User: The target is an MPN domain-containing protein from unclassified Bacillota, possibly just one domain of it, and the binder is a 63-residue minibinder.

Target sequence: MGENGATLLQLVTAASRYYMIQRSSAGQVLNTVERCGAYLTPRFFGLRDEAVCALCLDAKCKPLACRILGWGSVNAAGVPIRKIVEFALSVNATSVVLAHNHPSGIALPSQADIAATERLSTALDAVGIVLADHIIVSDEDFVSMAASGVYRPPQSPALPR

Starting design: SLEFTPEEDELRLKQAIAFLRSLRMLFKDPKATRKDIDAAFFKNYDQQKAVFKAAQERLRAAQ

Computed backbone of the complex, before any changes:
Amino acid sequence: MGENGATLLQLVTAASRYYMIQRSSAGQVLNTVERCGAYLTPRFFGLRDEAVCALCLDAKCKPLACRILGWGSVNAAGVPIRKIVEFALSVNATSVVLAHNHPSGIALPSQADIAATERLSTALDAVGIVLADHIIVSDEDFVSMAASGVYRPPQSPALPR
Amino acid sequence: SLEFTPEEDELRLKQAIAFLRSLRMLFKDPKATRKDIDAAFFKNYDQQKAVFKAAQERLRAAQ
């Protein structure tokens, strides 16, 4: 595939992702795993590599901002903890939902995912922000680590199902 | 990372060109509505998802 064809595919994919994101309800309360998953899933549409996204919520679980902050494998050394903490503070987040995708199509958390989640939770807790969940996205499917019992938020109950 | 085969990339390119042609036709049509534009985007979105899913299944089968 030529350089122009590759550019066209990138543009069409990005436009489709943007279009689907813009059709989500603005200002919706994201207080369940299902609502968070539905909000997060289109943001990973068409991505061929692992990406890490942070969803920042206010005290009423309304979205303040959502950004991809890292690319590449989520492993013990690769989670961009500093960037996530800085982002969450910059928007006055009360809580954060971490998300990433598995391009393989398997939404099951890895051991590296578990370790990275615990490290981020500790860092956010130190500055008074709750890591409410870590959601793994695969195509149109997603898995909550809190609902699966492999992550427990400090000081707050896990998101209801 | 997910890599597409040359055959998958050719299908993706064919679908992208067809999508852009459909949008161009809609821009030229004075009777086209927002509903027509939505349908074009949803069709393209579904086509892209199908190719992405087929590539994912191929990747899993290779493990």

How does this design sit on the target?

Model: It uses two helices and an N-terminal loop. The loop lies along the target's R48 and D49, while the first helix rests against the target's L8, L9 and V12. The second helix runs from the target's Y19 and R23, past S16 and F45, to the loop around P103. All structures here are computed rather than measured, as is every verdict on whether binding rises, falls or holds.

User: The first trial makes these replacements in the binder: K to S at position 28, Q to E at 48, K to H at 49 and L to A at 59. What happens?

Model: The variant outperforms the starting design in silico and becomes the parent sequence, the base for further replacements. E48 keeps glutamine's hydrogen bonds to the target's T13 and S16 and its packing on F45, and now packs against T13 too. H49 trades lysine's salt bridge with the target's E140 for a hydrogen bond to D139, while lying against both. Position 28 stays off the interface, and 59 still only grazes the target's S104. A closer polar fit may help, but no single replacement can take the credit.

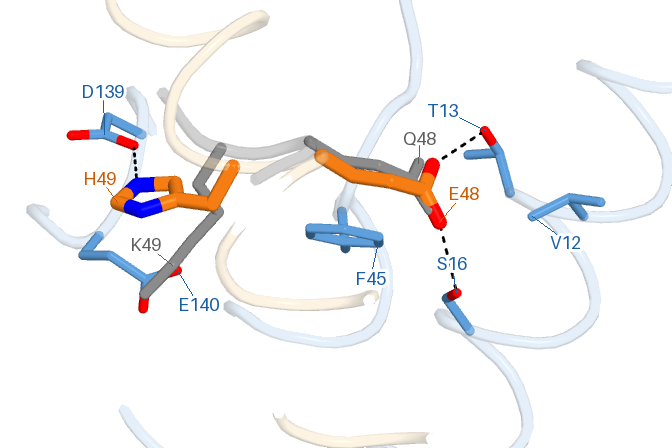
Q to E at position 48 and K to H at 49 near the target's T13, S16, F45, D139 and E140, with old side chains gray, new ones orange and target residues blue. Only one of the repeated predictions is pictured each time, with dashes for its possible hydrogen bonds; the text follows the consensus of the predictions, so the two can differ.

User: What about R to M at position 12?

Model: Predicted binding is weaker, so R12 stays. Both side chains rest on the target's L9. Elsewhere, despite some new contacts, the binder's L2 loses a hydrogen bond to the target's R48, and E3 loses its salt bridge there. Arginine may help position the N-terminal loop.

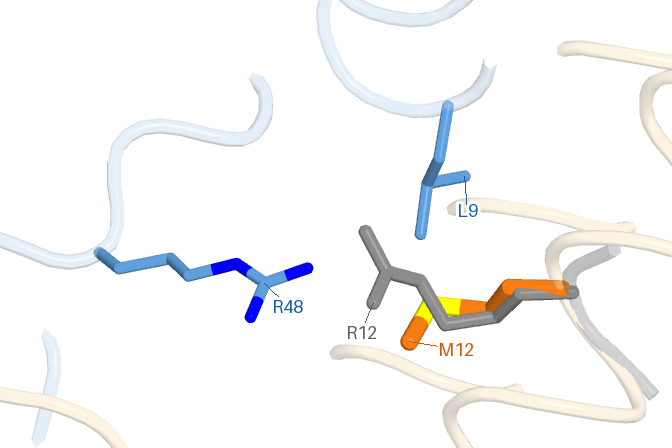
R to M at position 12, with the target's L9 and R48.

User: And L to M at position 20?

Model: This is predicted to be harmless, but brings no gain and is not kept. Leucine packs against the target's L8 and V12, which methionine only brushes. New packing by the binder's L13 and A16 may compensate.

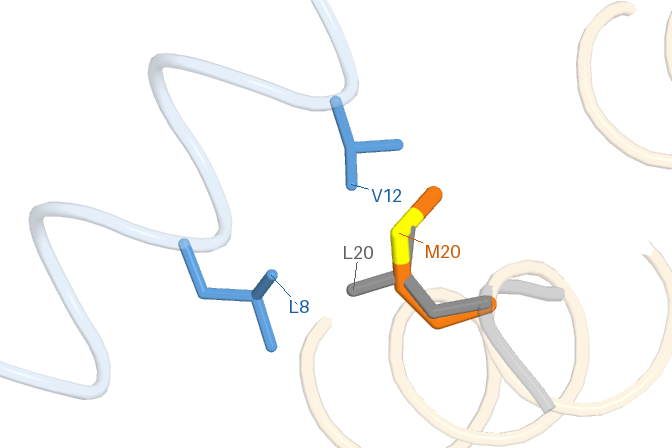
L to M at position 20, with the target's L8 and V12.

User: What comes of S to Y at position 1, D to M at 38, Q to R at 56 and A to Q at 59?

Model: The variant is expected to be a much weaker binder and is dropped. In the parent sequence, S1 hydrogen-bonds to the target's D49, D38 engages Y19 and R23, and Q56 bonds to the backbone of P103. Disturbing these widely spaced anchors together may be too much, but the variant cannot be placed reliably, and the cause stays open.

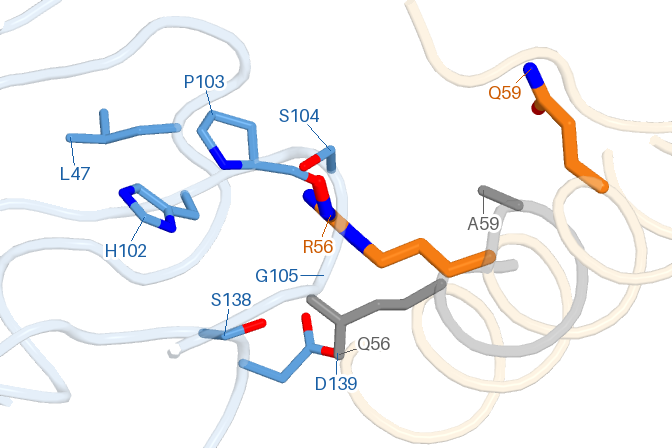
Q to R at position 56 and A to Q at 59, near the target's P103, S104 and S138.

User: How does Q to D at position 56 fare alone?

Model: It underperforms badly in silico, and Q56 remains. No dependable complex emerges. Glutamine's amide can donate a hydrogen bond to the backbone carbonyl of the target's P103. Aspartate is shorter, cannot ordinarily donate, and would bring negative charge near the target's D139, any of which could explain the loss.

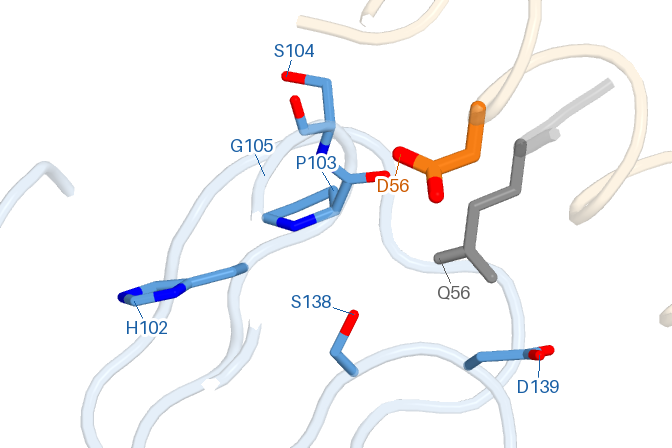
Q to D at position 56, near the target's P103, S138 and D139.

User: What does Y to F at position 45 do?

Model: It is predicted to be harmful and is set aside. The ring still packs on the target's M20 and F45, but the hydrogen bond that tyrosine makes to the target's E140 in the parent sequence is gone. Since only the hydroxyl is removed, that bond probably matters.

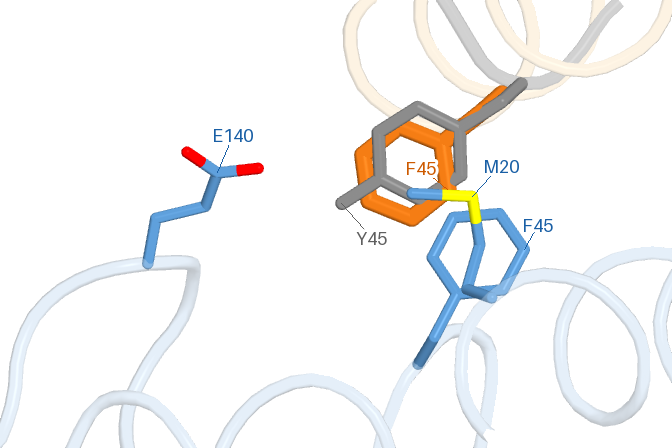
Y to F at position 45, with the target's M20, F45 and E140.

User: And Y to L at the same position?

Model: Predicted binding is far weaker, so tyrosine stays. Leucine lacks both the hydroxyl and the broad ring, and the binder's placement becomes uncertain. Comparison with phenylalanine suggests that aromatic packing against the target's M20 and F45 counts in its own right.

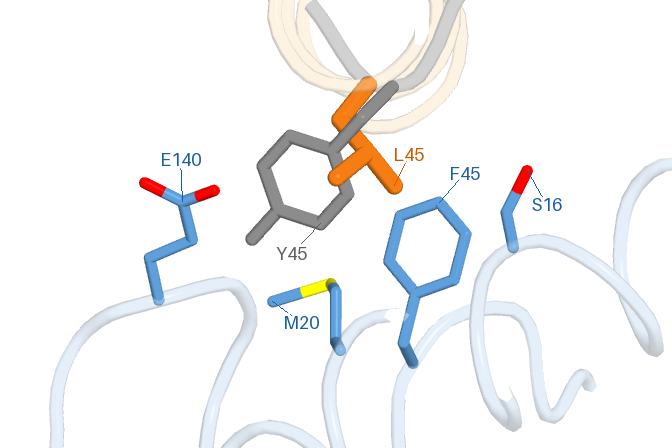
Y to L at position 45, near the target's S16, M20, F45 and E140.

User: Suppose we combine E to N at position 3, N to T at 44, E to Q at 48 and Q to K at 56?

Model: That set is predicted to be very harmful and is discarded. It removes the charge that pairs E3 with the target's R48, and alters side chains that hydrogen-bond to the target's S16, T13 and P103. Q48 is simply the starting residue restored, but without a trustworthy model of the complex, the blame cannot be divided.

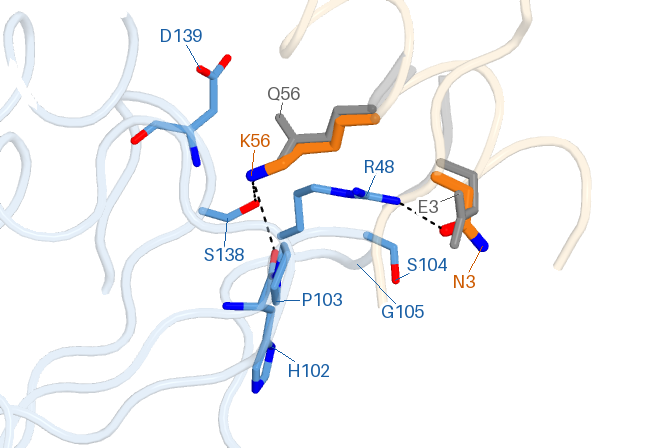
Q to K at position 56 and E to N at 3, with the target's R48, P103 and D139.

User: How about S to N at position 1, D to E at 38, F to Y at 41 and R to E at 60?

Model: A much weaker binder is expected, so the parent sequence stands. The binder's R60, which hydrogen-bonds to the target's S138, has its charge reversed. The other replacements look mild, but affect contacts with the target's D49, Y19 and R23. The prediction settles on no clear arrangement, so none can be singled out.

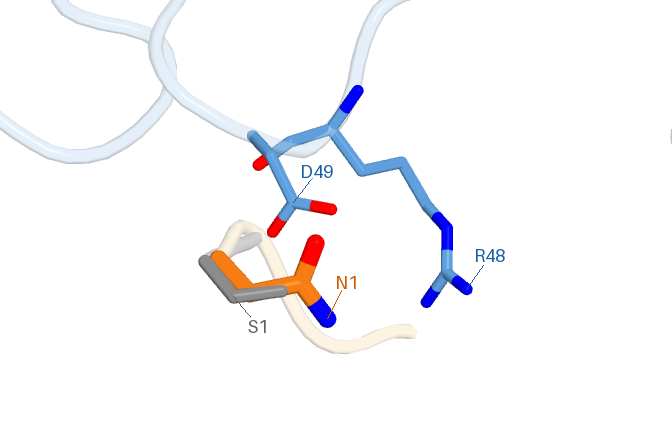
S to N at position 1, laid onto the parent sequence's pose beside the target's R48 and D49.

User: What is the result of F to S at position 52?

Model: The variant falls far short of the parent sequence in silico and is rejected. Phenylalanine covers the target's G46 and L47, whereas small, polar serine makes no lasting contact. The binder's E48 and H49 also lose their hydrogen bonds to the target's S16 and D139, suggesting that the ring helps seat the second helix.

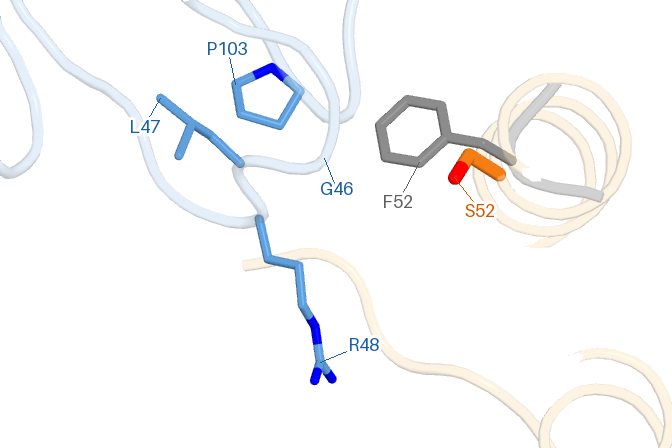
F to S at position 52, with the target's G46, L47, R48 and P103.

User: And D to Q at position 38?

Model: Predicted binding is much weaker, and D38 is retained. Aspartate hydrogen-bonds to the target's Y19 and forms a salt bridge with R23. Longer, neutral glutamine merely leans on that tyrosine, and the binder's L20 slips off the target's V12. A short carboxylate seems to suit this spot.

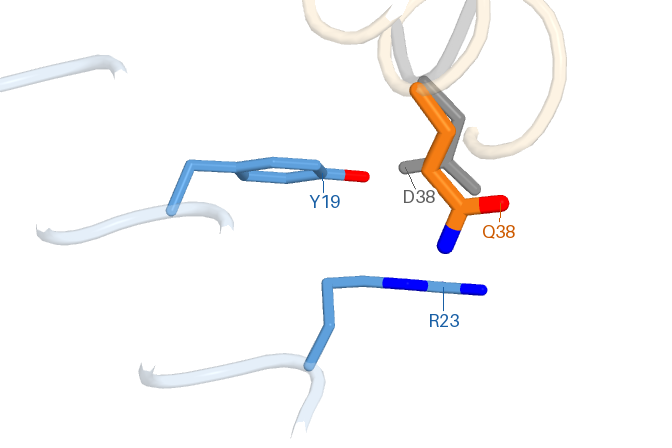
D to Q at position 38, with the target's Y19 and R23.

User: What happens with S to N at position 1, L to V at 2, D to V at 38 and Q to Y at 56?

Model: This variant underperforms severely in silico and is not adopted. It has no convincing docked position. The binder's L2 normally lies on the target's R48 and S104, with backbone bonding to R48. Positions 38 and 56 have each proved sensitive alone, so they are plausible causes, though these particular replacements are not isolated.

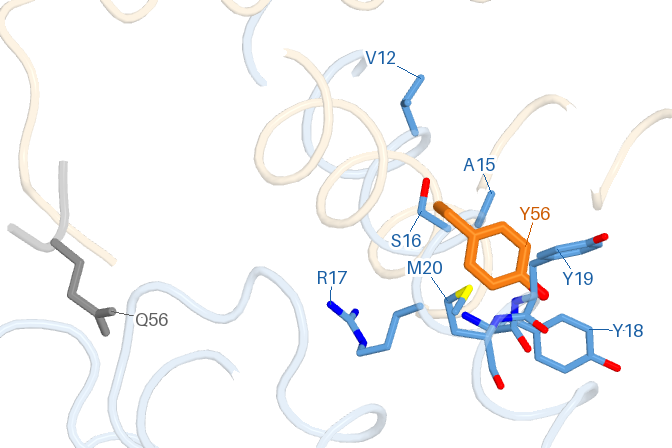
Q to Y at position 56, laid onto the parent sequence's pose, with the target's V12, S16, Y19 and M20 drawn.

User: What about L to M at position 13?

Model: Predicted binding is essentially unchanged, and the parent sequence keeps L13. Flexible methionine packs against the target's G5, L8 and L9, which leucine only skims. That extra contact yields no clear benefit.

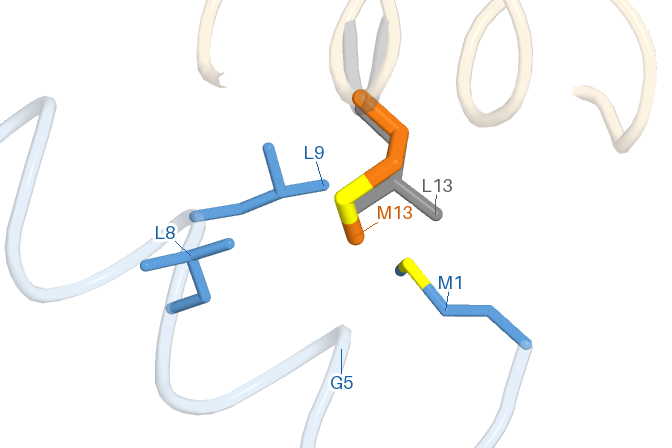
L to M at position 13, with the target's M1, G5, L8 and L9.

User: How do L to Y at position 2, E to P at 3, Y to K at 45 and R to Q at 60 work together?

Model: They are predicted to be strongly harmful, and none is kept. The N-terminal loop loses its hold on the target's R48 and D49, with Y2 just grazing M1 and P3 making no stable contact. Q60 gives up the bond to the target's S138. K45 keeps the packing on the target's M20 and F45 and forms a salt bridge with E140, but that does not rescue the combination.

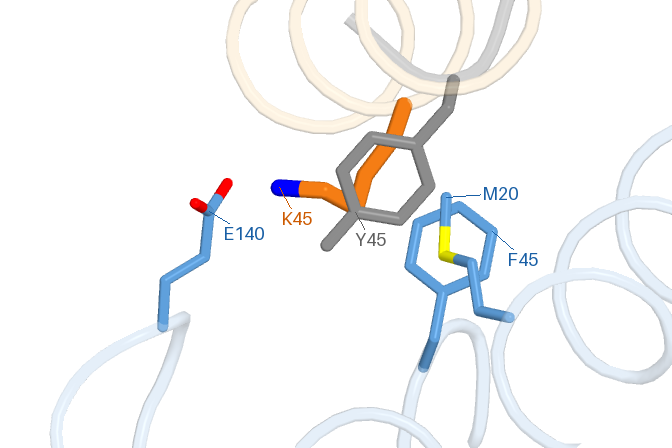
Y to K at position 45, with the target's M20, F45 and E140.

User: What does F to L at position 42 do?

Model: It is expected to give a stronger binder, and the variant becomes the parent sequence. Leucine still packs on the target's Y19 and R23 but no longer reaches M20, and the binder's D38 loses its salt bridge with R23. These losses do not explain the gain, though a smaller side chain may fit more comfortably. D38 keeps its hydrogen bond to the target's Y19, which may be its more important role.

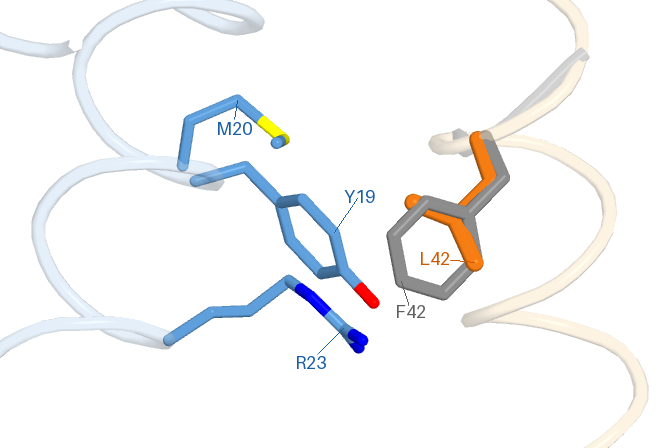
F to L at position 42, with the target's Y19, M20 and R23.

User: And F to W at position 4, F to Y at 19, F to Y at 41 and Y to I at 45?

Model: Predicted binding is far weaker, so all are dropped. The original phenylalanines rest on the target's R48, V12 and Y19, respectively, and the variant's binding mode is unresolved. Losing the ring at 45 is a reasonable suspect, given the leucine trial, but the other replacements could contribute.

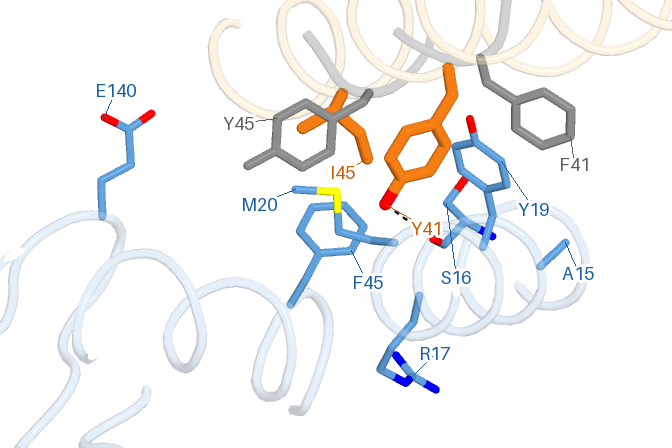
F to Y at position 41 and Y to I at 45, near the target's Y19, M20, F45 and E140.

User: How does S to R at position 22 fare?

Model: It performs about like the parent sequence in silico and is not carried forward. Neither side chain makes sustained contact with the target, which probably explains why the added bulk and charge are tolerated.

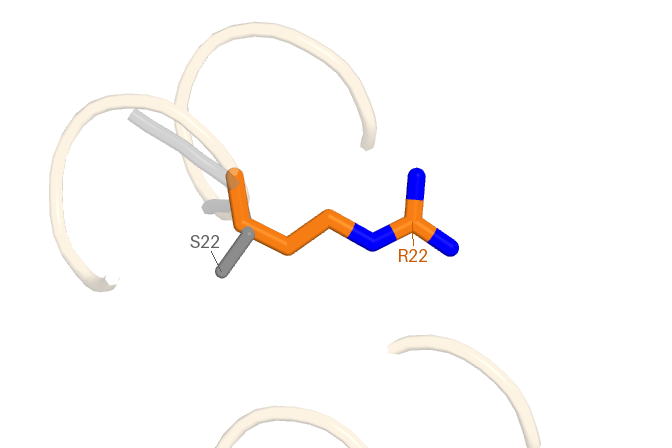
S to R at position 22, with no target residue near enough to draw.

User: What about D to N at position 29?

Model: The replacement is predicted to be harmless, without any advantage, so D29 stays. This residue sits in the loop between the binder's helices and does not engage the target, charged or neutral.

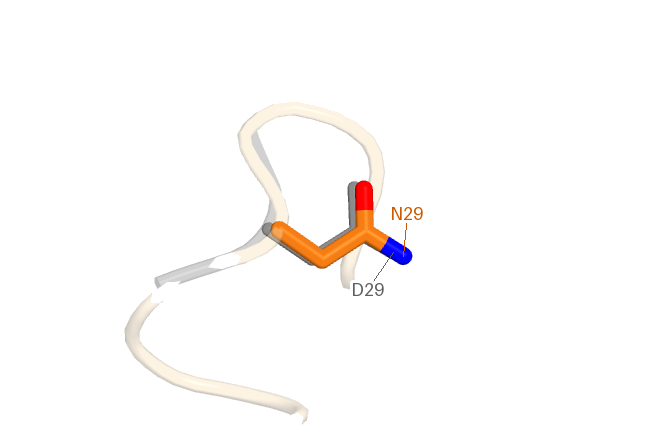
D to N at position 29, with no target residue close enough to show.

User: And N to L at position 44?

Model: A far weaker binder is expected, and N44 is kept. Leucine swaps asparagine's hydrogen bond to the target's S16 for packing on V12. The binder's F19 and L20 lose contact with that valine, and E48 loses its own bond to S16. Leucine may crowd out its neighbors while leaving the serine short of polar partners.

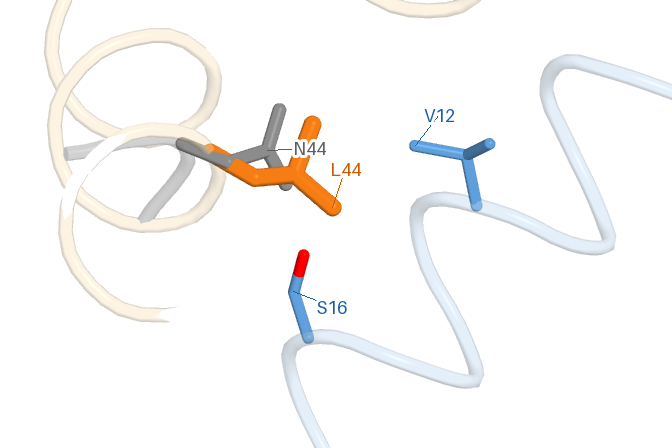
N to L at position 44, with the target's V12 and S16.

User: Which design comes out best overall?

Model: The one combining the first trial's replacements at positions 28, 48, 49 and 59 with F to L at 42. It outperforms the starting design in silico, and its interface is predicted with confidence.

Final sequence: SLEFTPEEDELRLKQAIAFLRSLRMLFSDPKATRKDIDAAFLKNYDQEHAVFKAAQERARAAQ

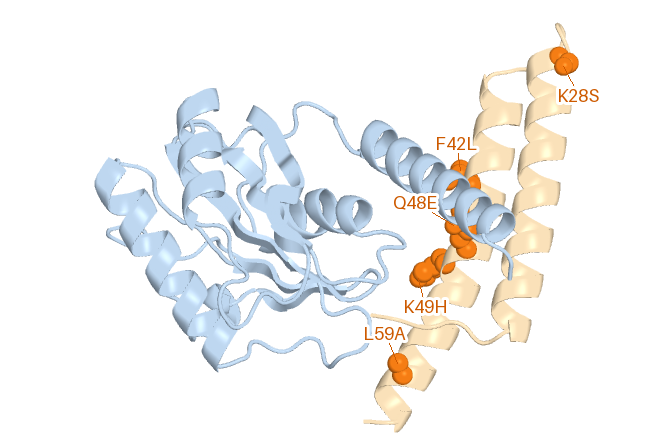
The whole final complex, with the target pale blue, the binder pale orange and side chains that differ from the start as orange spheres.

User: So what does this target want from a binder?

Model: The predictions favor a second helix that mixes packing with well-placed hydrogen bonds. The binder's Y45 offers a ring to the target's M20 and F45 and a hydroxyl to E140, while F52 covers the target's G46 and L47. Leucine is preferred to phenylalanine at 42. The key polar partners are D38 for the target's Y19, N44 for S16 and Q56 for the backbone of P103. E48 and H49 fit too, although their support comes only from a combined trial.

The predictions also favor keeping R12 and the N-terminal loop's contacts with the target's R48. Positions 13 and 20 accept leucine or methionine, and 22 and 29 tolerate the replacements tried. They argue against removing the rings at 45 or 52, losing the hydroxyl at 45, neutralizing 38, making 44 hydrophobic or placing aspartate at 56.